# Nanobody variants against a DUF721 domain-containing protein

The target was a DUF721 domain-containing protein from a candidate division Zixibacteria bacterium.

Target sequence: MAREPEKIGGLIAGYLDKLGFSSRLGKQEAVLHWSEIVGPRIAQETQAVRIDGDTLVVKVTQAAWRQQLSFLKGELLAKLDSKLEKGCIKDIRFI

Starting nanobody, numbered sequentially along the chain: EVQLVESGGGVVQPGGSLRLSCVASRIILSNRIIAWYRQTPGNQRDWLATIVPEGFMLYADSVKGRFTVSRDNAKNTVYLQMNSLRPEDTALYYCRDRNDDYWGQGTLVTVSS

Predicted complex (target, then binder):
Amino acid sequence: MAREPEKIGGLIAGYLDKLGFSSRLGKQEAVLHWSEIVGPRIAQETQAVRIDGDTLVVKVTQAAWRQQLSFLKGELLAKLDSKLEKGCIKDIRFI
Amino acid sequence: EVQLVESGGGVVQPGGSLRLSCVASRIILSNRIIAWYRQTPGNQRDWLATIVPEGFMLYADSVKGRFTVSRDNAKNTVYLQMNSLRPEDTALYYCRDRNDDYWGQGTLVTVSS
Repeated sequence: MAREPEKIGGLIAGYLDKLGFSSRLGKQEAVLHWSEIVGPRIAQETQAVRIDGDTLVVKVTQAAWRQQLSFLKGELLAKLDSKLEKGCIKDIRFI
Repeated sequence: EVQLVESGGGVVQPGGSLRLSCVASRIILSNRIIAWYRQTPGNQRDWLATIVPEGFMLYADSVKGRFTVSRDNAKNTVYLQMNSLRPEDTALYYCRDRNDDYWGQGTLVTVSS
């Protein structure tokens, strides 16, 4: 059955903004859309699990990838800023 | 001493192409994370593209589809292929070793009629 969530989404977002929810929904886009933001190669080795304050927590399957991803943190933050509200995520923690 | 040297910059018309090279001495690039940046006067350096040892690449959304980063291990060289160039691509272009934070001195690209 067809839905119209994207046309109504602006009105719902405005209402949620009034209730103080908008910032948390923006950050949750990082968790929900991690794979689309970082691409399939990185997504294969990672899972965005939660937001702690302004930090995105990402689980990494292999230790060797954790070190390389830490060097790429600037690039990954840039991709997050491009897809999300700029500055919404200020850091990434790899666990 | 480690050195990264960019080359291949020049003047090109809009819609044109250039290939930049980043050649390294005293380090082996095949095991390094190498990134390209550009800078216009008065602004911060903007990240463009990164290639990692496993051979995958990341691109800033502003250049995805137009720029391609690649590596030639036999020549110890990383390339940035730039297609469909626009006047806003005019900048000083740098390569950077992300593992030990080495930078080249840059190569100038000018896109103008």

Nothing was measured at the bench, so all structures and all effects on binding are a model's predictions.

## The binder's CDR loops

The first variant changed arginine 98 to asparagine in the binder's CDR3. Arg98 had hydrogen-bonded to the backbone of the target's Phe71 and lain against its Glu75, forming a salt bridge. In our computational screen, the mutation was predicted to weaken binding greatly. No reliable pose emerged. In this starting sequence, the shorter, neutral side chain apparently did not make up for the lost contacts. The starting design remained the incumbent, the best so far.

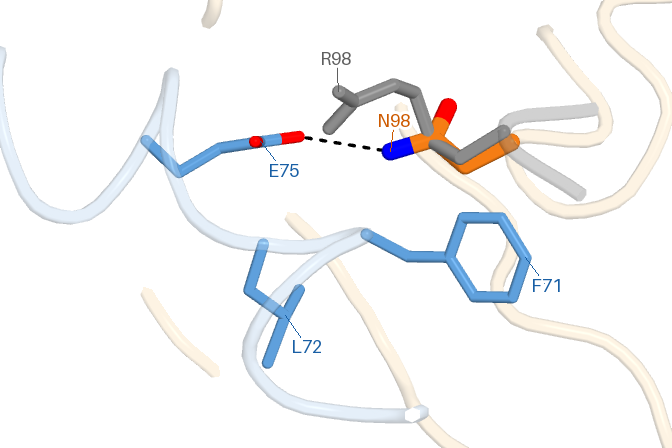
Arginine 98 to asparagine near the target's Phe71, Leu72 and Glu75, with the old side chain gray, the new one orange and target residues blue. Only one of the repeated predictions is pictured each time, with dashes for its possible hydrogen bonds; the discussion ignores those that don't recur across predictions.

The next variant combined isoleucine 33 to lysine in CDR1 with phenylalanine 56 to leucine and tyrosine 59 to phenylalanine in CDR2. Ile33 had rested on the target's Phe71 and Leu72, Phe56 on its Arg41, Ile42 and Trp65, and the Tyr59 backbone had hydrogen-bonded to its Lys79. This variant lost much of its predicted affinity and could not be placed with confidence. Putting a charge against nonpolar residues may have been costly, but no mutation could be blamed individually.

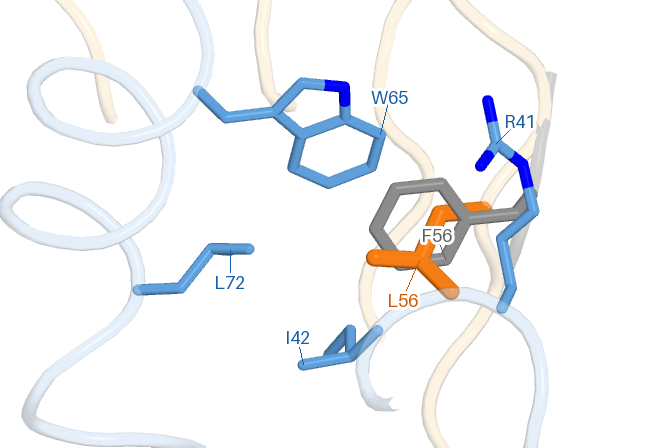
Phenylalanine 56 to leucine, laid onto the incumbent's pose, with the target's Arg41, Ile42, Trp65 and Leu72.

Leucine 58 to proline replaced a CDR2 side chain that had nestled against the target's Ile42. The result was predicted to be a far looser binder than the incumbent, and its position on the target was uncertain. Proline has less reach and restricts the backbone, either of which could have disturbed the fit.

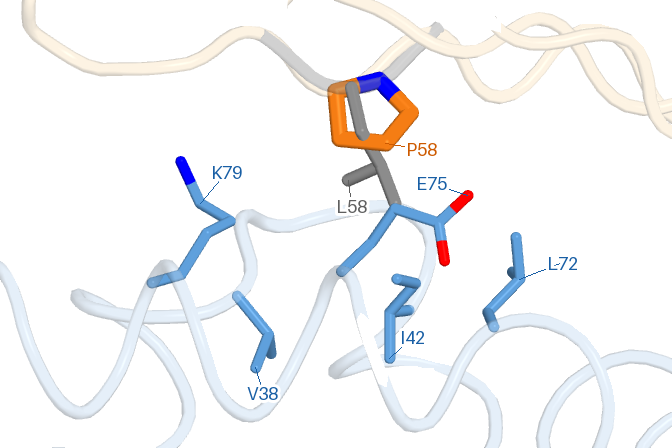
Leucine 58 to proline, laid onto the incumbent's pose, with the target's Val38, Ile42, Leu72, Glu75 and Lys79.

## Around the target's Trp65 and Phe71

Isoleucine 28 to threonine in CDR1, valine 52 to leucine in CDR2 and asparagine 99 to glutamine in CDR3 came together. Ile28 had made no lasting contact, Val52 had leaned on the target's Leu72, and Asn99 had only grazed its Phe71. The mutations yielded a binder predicted to grip the target more firmly. Leu52 reached Trp65 as well as Leu72, Gln99 settled against Phe71, and Thr28 still had no steady partner. The longer side chains plausibly filled gaps beside the aromatic rings, though the credit could not be divided. All three mutations were carried into the new incumbent.

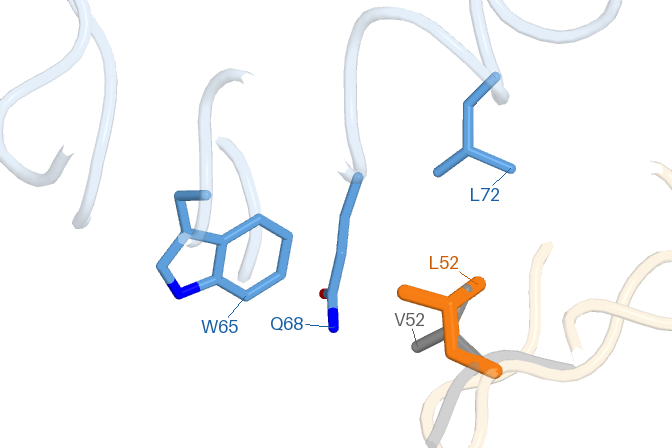
Valine 52 to leucine, with the target's Trp65, Gln68 and Leu72.

Glutamine 99 to isoleucine then altered the binder's new contact with the target's Phe71. With this mutation applied, predicted binding went down. The model found no convincing arrangement of the complex. A nonpolar residue might have been expected to suit a phenyl ring, but isoleucine branches close to the backbone and may have lacked glutamine's flexible reach. Gln99 stayed.

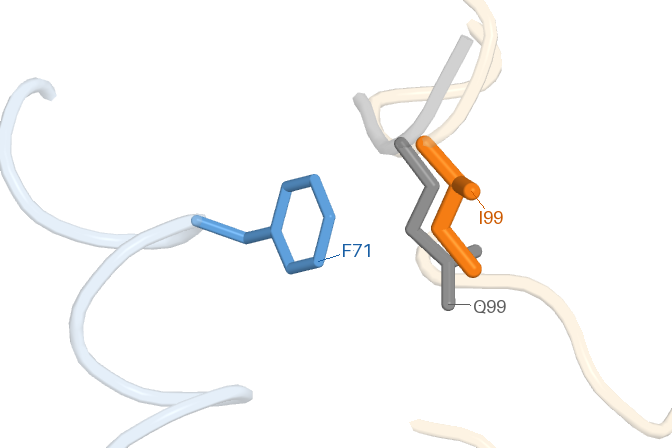
Glutamine 99 to isoleucine, beside the target's Phe71.

Glutamate 54 to aspartate shortened an acidic side chain in CDR2. Glu54 had hydrogen-bonded to the target's Gln68 in the starting design, but in the incumbent it merely brushed Gln68 and Trp65. The screen predicted that the mutation would strengthen binding. Asp54 formed a salt bridge with the target's Arg41, so the shorter linker probably held the same charge in a more useful place. This variant became the incumbent.

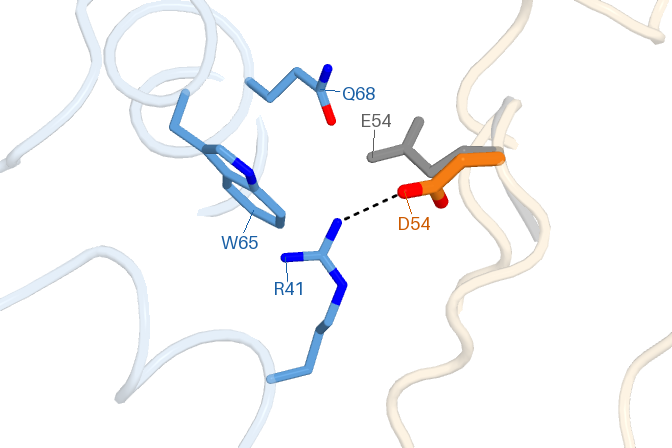
Glutamate 54 to aspartate, with the target's Arg41, Trp65 and Gln68.

## Around the target's Ile42 and Glu75

Leucine 58 to glutamate put an acid where the binder had made a nonpolar contact with the target's Ile42. The variant suffered a large loss of predicted affinity and had no dependable pose. A carboxylate is expensive to bury, and this one may also have been repelled by the target's nearby Glu75.

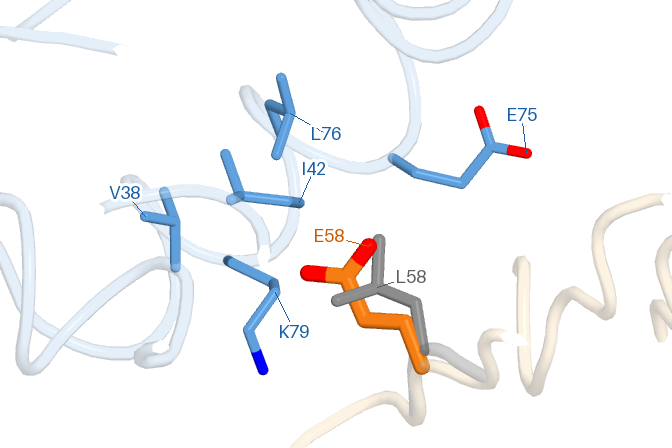
Leucine 58 to glutamate, laid onto the incumbent's pose, with the target's Val38, Ile42, Glu75, Leu76 and Lys79.

Arginine 98 to tyrosine was evaluated next, at the binder residue that had linked the target's Phe71 backbone and Glu75 side chain. The resulting binder was predicted to be much looser than the incumbent. Its placement was unresolved, but a rigid ring may have been unable to present a hydrogen-bond donor to both partners.

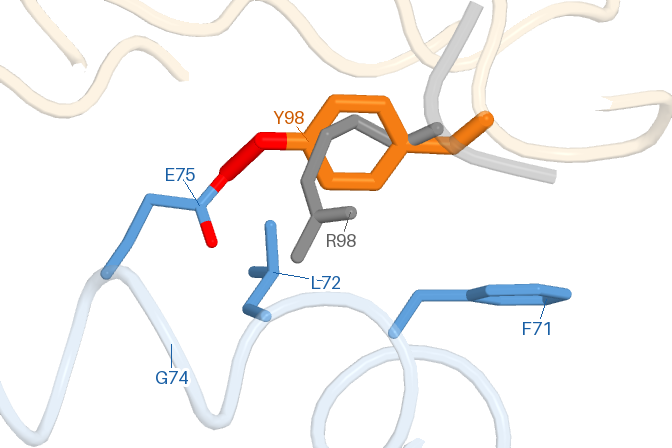
Arginine 98 to tyrosine, with the target's Phe71, Leu72, Gly74 and Glu75.

Leucine 58 to phenylalanine enlarged the side chain resting on the target's Ile42 while keeping it nonpolar. It yielded a binder expected to grip the target less firmly. Phe58 lay against the target's Glu75 instead of Ile42, and the binder's Lys64 came close to the like-charged Lys79 of the target. The ring seemed too bulky for leucine's place, and the repulsion may have added to the cost. Leu58 was retained.

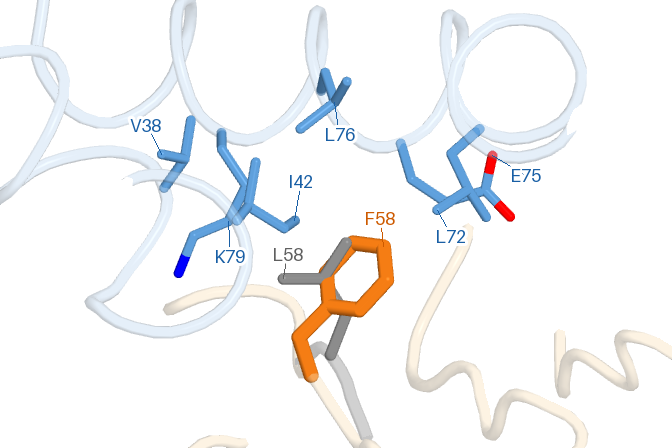
Leucine 58 to phenylalanine, with the target's Val38, Ile42, Leu72, Glu75, Leu76 and Lys79.

## The target's Phe71 and the binder's CDR2

Glutamine 99 to tyrosine offered an aromatic ring where the binder's glutamine had lain along the target's Phe71. Computed binding went down sharply, and the model could not settle on a pose. Aromatic rings can stack, but only with enough room and a suitable angle, which this position perhaps did not provide.

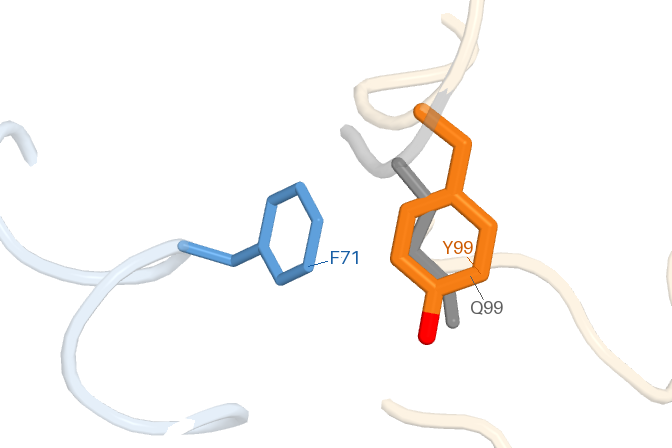
Glutamine 99 to tyrosine, beside the target's Phe71.

Isoleucine 33 to glycine removed the CDR1 side chain that had pressed on the same target ring, Phe71. In the screen, this was predicted to weaken binding severely. No trustworthy complex was obtained. Glycine probably left the ring less well covered, and it may also have made the binder's backbone more mobile.

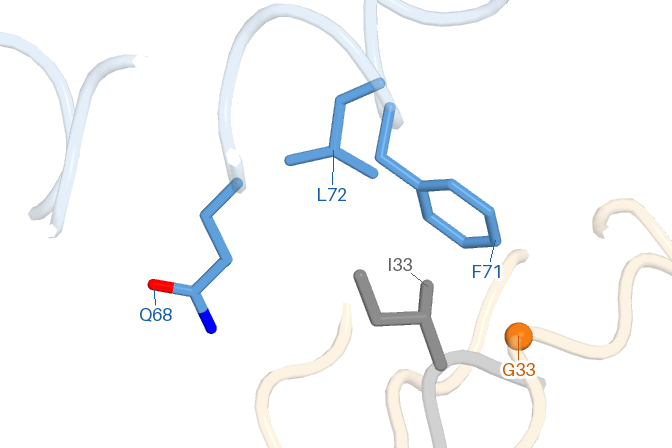
Isoleucine 33 to glycine, with the target's Gln68, Phe71 and Leu72.

Phenylalanine 56 to glutamine changed the binder residue that had covered the target's Arg41 and Ile42. This variant lost a great deal of modelled affinity and could not be positioned reliably. A broad, flat ring can lie against both an arginine and a nonpolar neighbor, and a flexible polar amide was presumably a poor substitute.

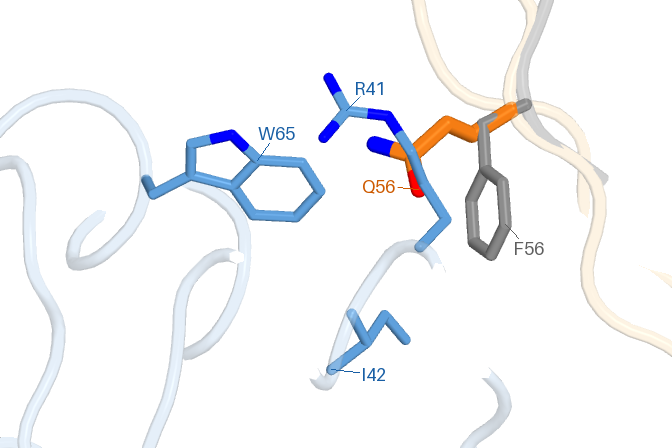
Phenylalanine 56 to glutamine, with the target's Arg41, Ile42 and Trp65.

Leucine 58 to valine trimmed the binder's side chain facing the target's Ile42. The result was predicted to bind far more loosely than the incumbent, with its pose left in doubt. Valine may have been too short to make the contact. Taken with proline, glutamate and phenylalanine, this suggested that the site selected for leucine's size and shape as well as its nonpolar character.

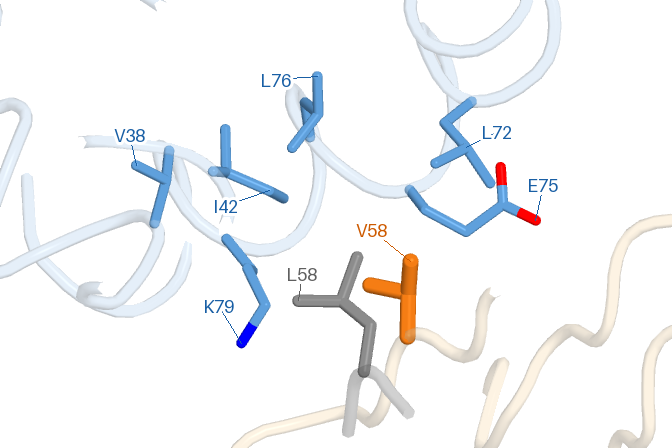
Leucine 58 to valine, with the target's Val38, Ile42, Leu72, Glu75, Leu76 and Lys79.

Tyrosine 59 to arginine changed the CDR2 residue whose backbone had hydrogen-bonded to the target's Lys79. It yielded a binder predicted to grip the target about as firmly as the incumbent. Arg59 kept the same bond, which likely explained the tolerance, since a backbone contact depends little on the side chain attached. The mutation was not carried forward.

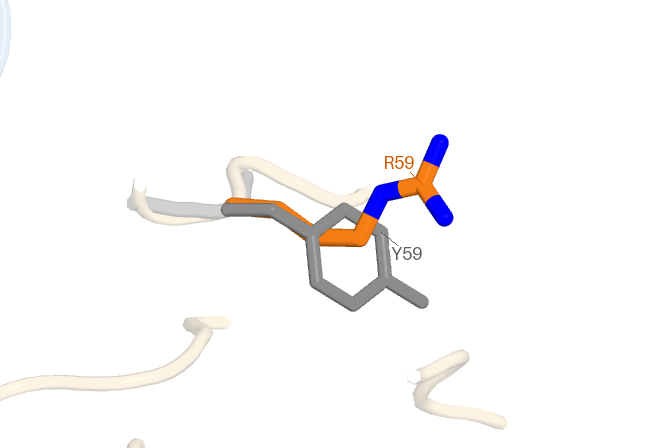
Tyrosine 59 to arginine, with no target residue close enough to be drawn.

## The binder's CDR3 and the target's aromatic residues

Glutamine 99 to phenylalanine placed a purely nonpolar ring at the binder position touching the target's Phe71. Predicted binding fell steeply, and no credible pose was found. The resemblance to the tyrosine result suggested that the ring itself, rather than tyrosine's hydroxyl, was the difficulty.

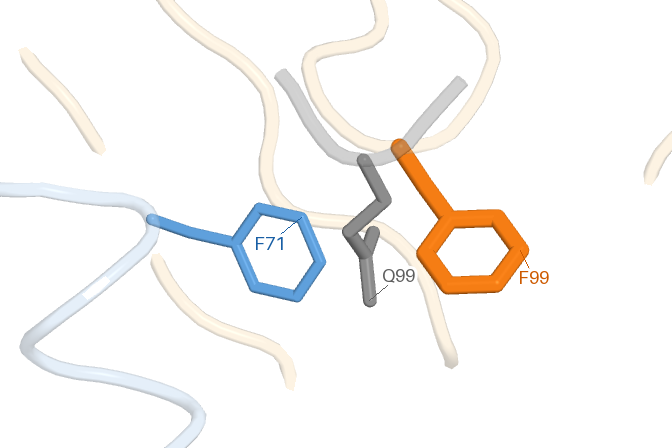
Glutamine 99 to phenylalanine, beside the target's Phe71.

Arginine 98 to asparagine was tried again, now in a binder carrying Thr28, Leu52, Asp54 and Gln99. Arg98 had still been bonded to the target's Phe71 backbone and salt-bridged to its Glu75. Here the mutation was predicted to strengthen binding greatly, and the variant became the incumbent.

Asn98 kept the bond to the Phe71 backbone and made a neutral hydrogen bond to Glu75, while the binder's framework Asp61 lost its salt bridge to the target's Lys79. These contacts did not explain the gain. Because the same mutation had scored so differently in the starting design, its value evidently depended on the intervening changes. The neighboring Gln99 was one candidate, but no variant isolated its role.

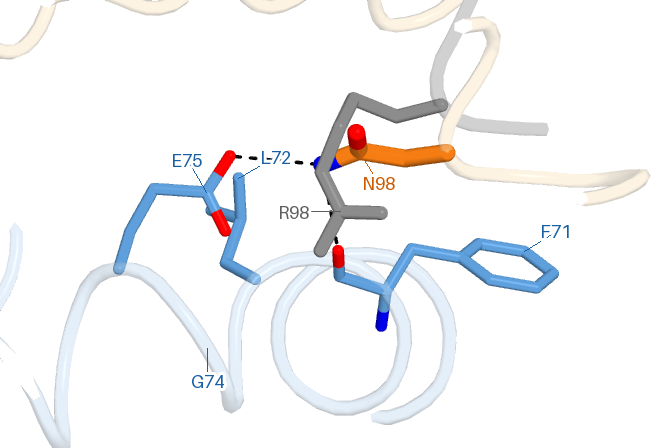
Arginine 98 to asparagine, with the target's Phe71, Leu72, Gly74 and Glu75.

Isoleucine 33 to alanine, leucine 52 to isoleucine and phenylalanine 56 to leucine were applied together. Ile33 had touched the target's Phe71, Leu52 its Trp65 and Leu72, and Phe56 its Arg41, Ile42 and Trp65. The variant lost predicted affinity and was set aside. Ala33 left Phe71 and only skimmed Leu72, Ile52 kept the same partners, and Leu56 held Arg41 and Ile42 but lost Trp65. The binder's Pro53 gained a contact with the target's Gln68. Reduced cover of the aromatic rings was a plausible cause, although the individual effects were not separated.

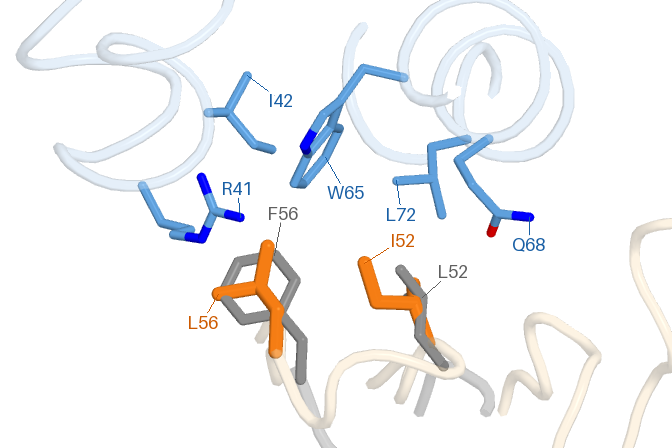
Phenylalanine 56 to leucine and leucine 52 to isoleucine, with the target's Arg41, Ile42, Trp65, Gln68 and Leu72.

## The whole interface

The best design overall carried isoleucine 28 to threonine, valine 52 to leucine, glutamate 54 to aspartate, arginine 98 to asparagine and asparagine 99 to glutamine. It was predicted to bind far better than the starting nanobody, and its interface was modelled with confidence.

Final sequence: EVQLVESGGGVVQPGGSLRLSCVASRITLSNRIIAWYRQTPGNQRDWLATILPDGFMLYADSVKGRFTVSRDNAKNTVYLQMNSLRPEDTALYYCRDNQDDYWGQGTLVTVSS

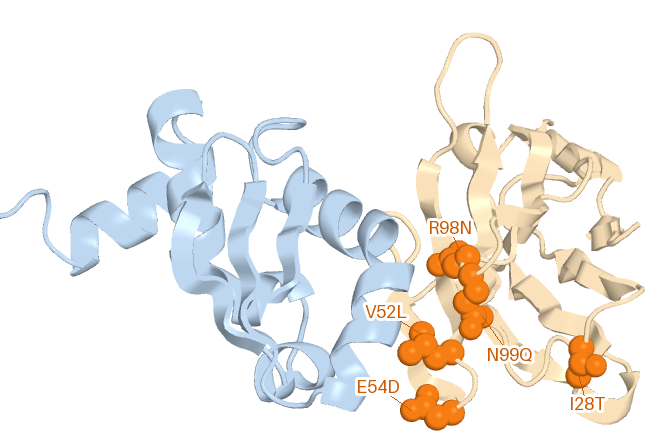
The final complex, with the target pale blue, the binder pale orange and the side chains that differ from the start as orange spheres.

On this helical target surface, the predictions favored closely fitted nonpolar side chains: the binder's Ile33 on the target's Phe71, Leu52 on Trp65 and Leu72, Phe56 across Arg41, Ile42 and Trp65, and Leu58 among Ile42, Leu72 and Glu75. They also favored a short acid at binder position 54 to pair with the target's Arg41, and a flexible glutamine at 99 against its Phe71. Binder position 98 did best with a side chain able to bond to both the target's Phe71 backbone and Glu75, with asparagine preferred only once the other mutations were present.

The binder's Trp47 lay against the target's Glu75, Ala78 and Lys79, its Thr50 hydrogen-bonded to Glu75, and its Asp61 engaged Ser82 and Lys83, but none of these binder residues was varied. Position 59 contributed through its backbone and tolerated arginine.

The predictions argued against stripping the side chain from binder position 33, making 56 polar, and shrinking, enlarging or charging Leu58. They also disfavored tyrosine at 98 and either isoleucine or an aromatic ring at 99.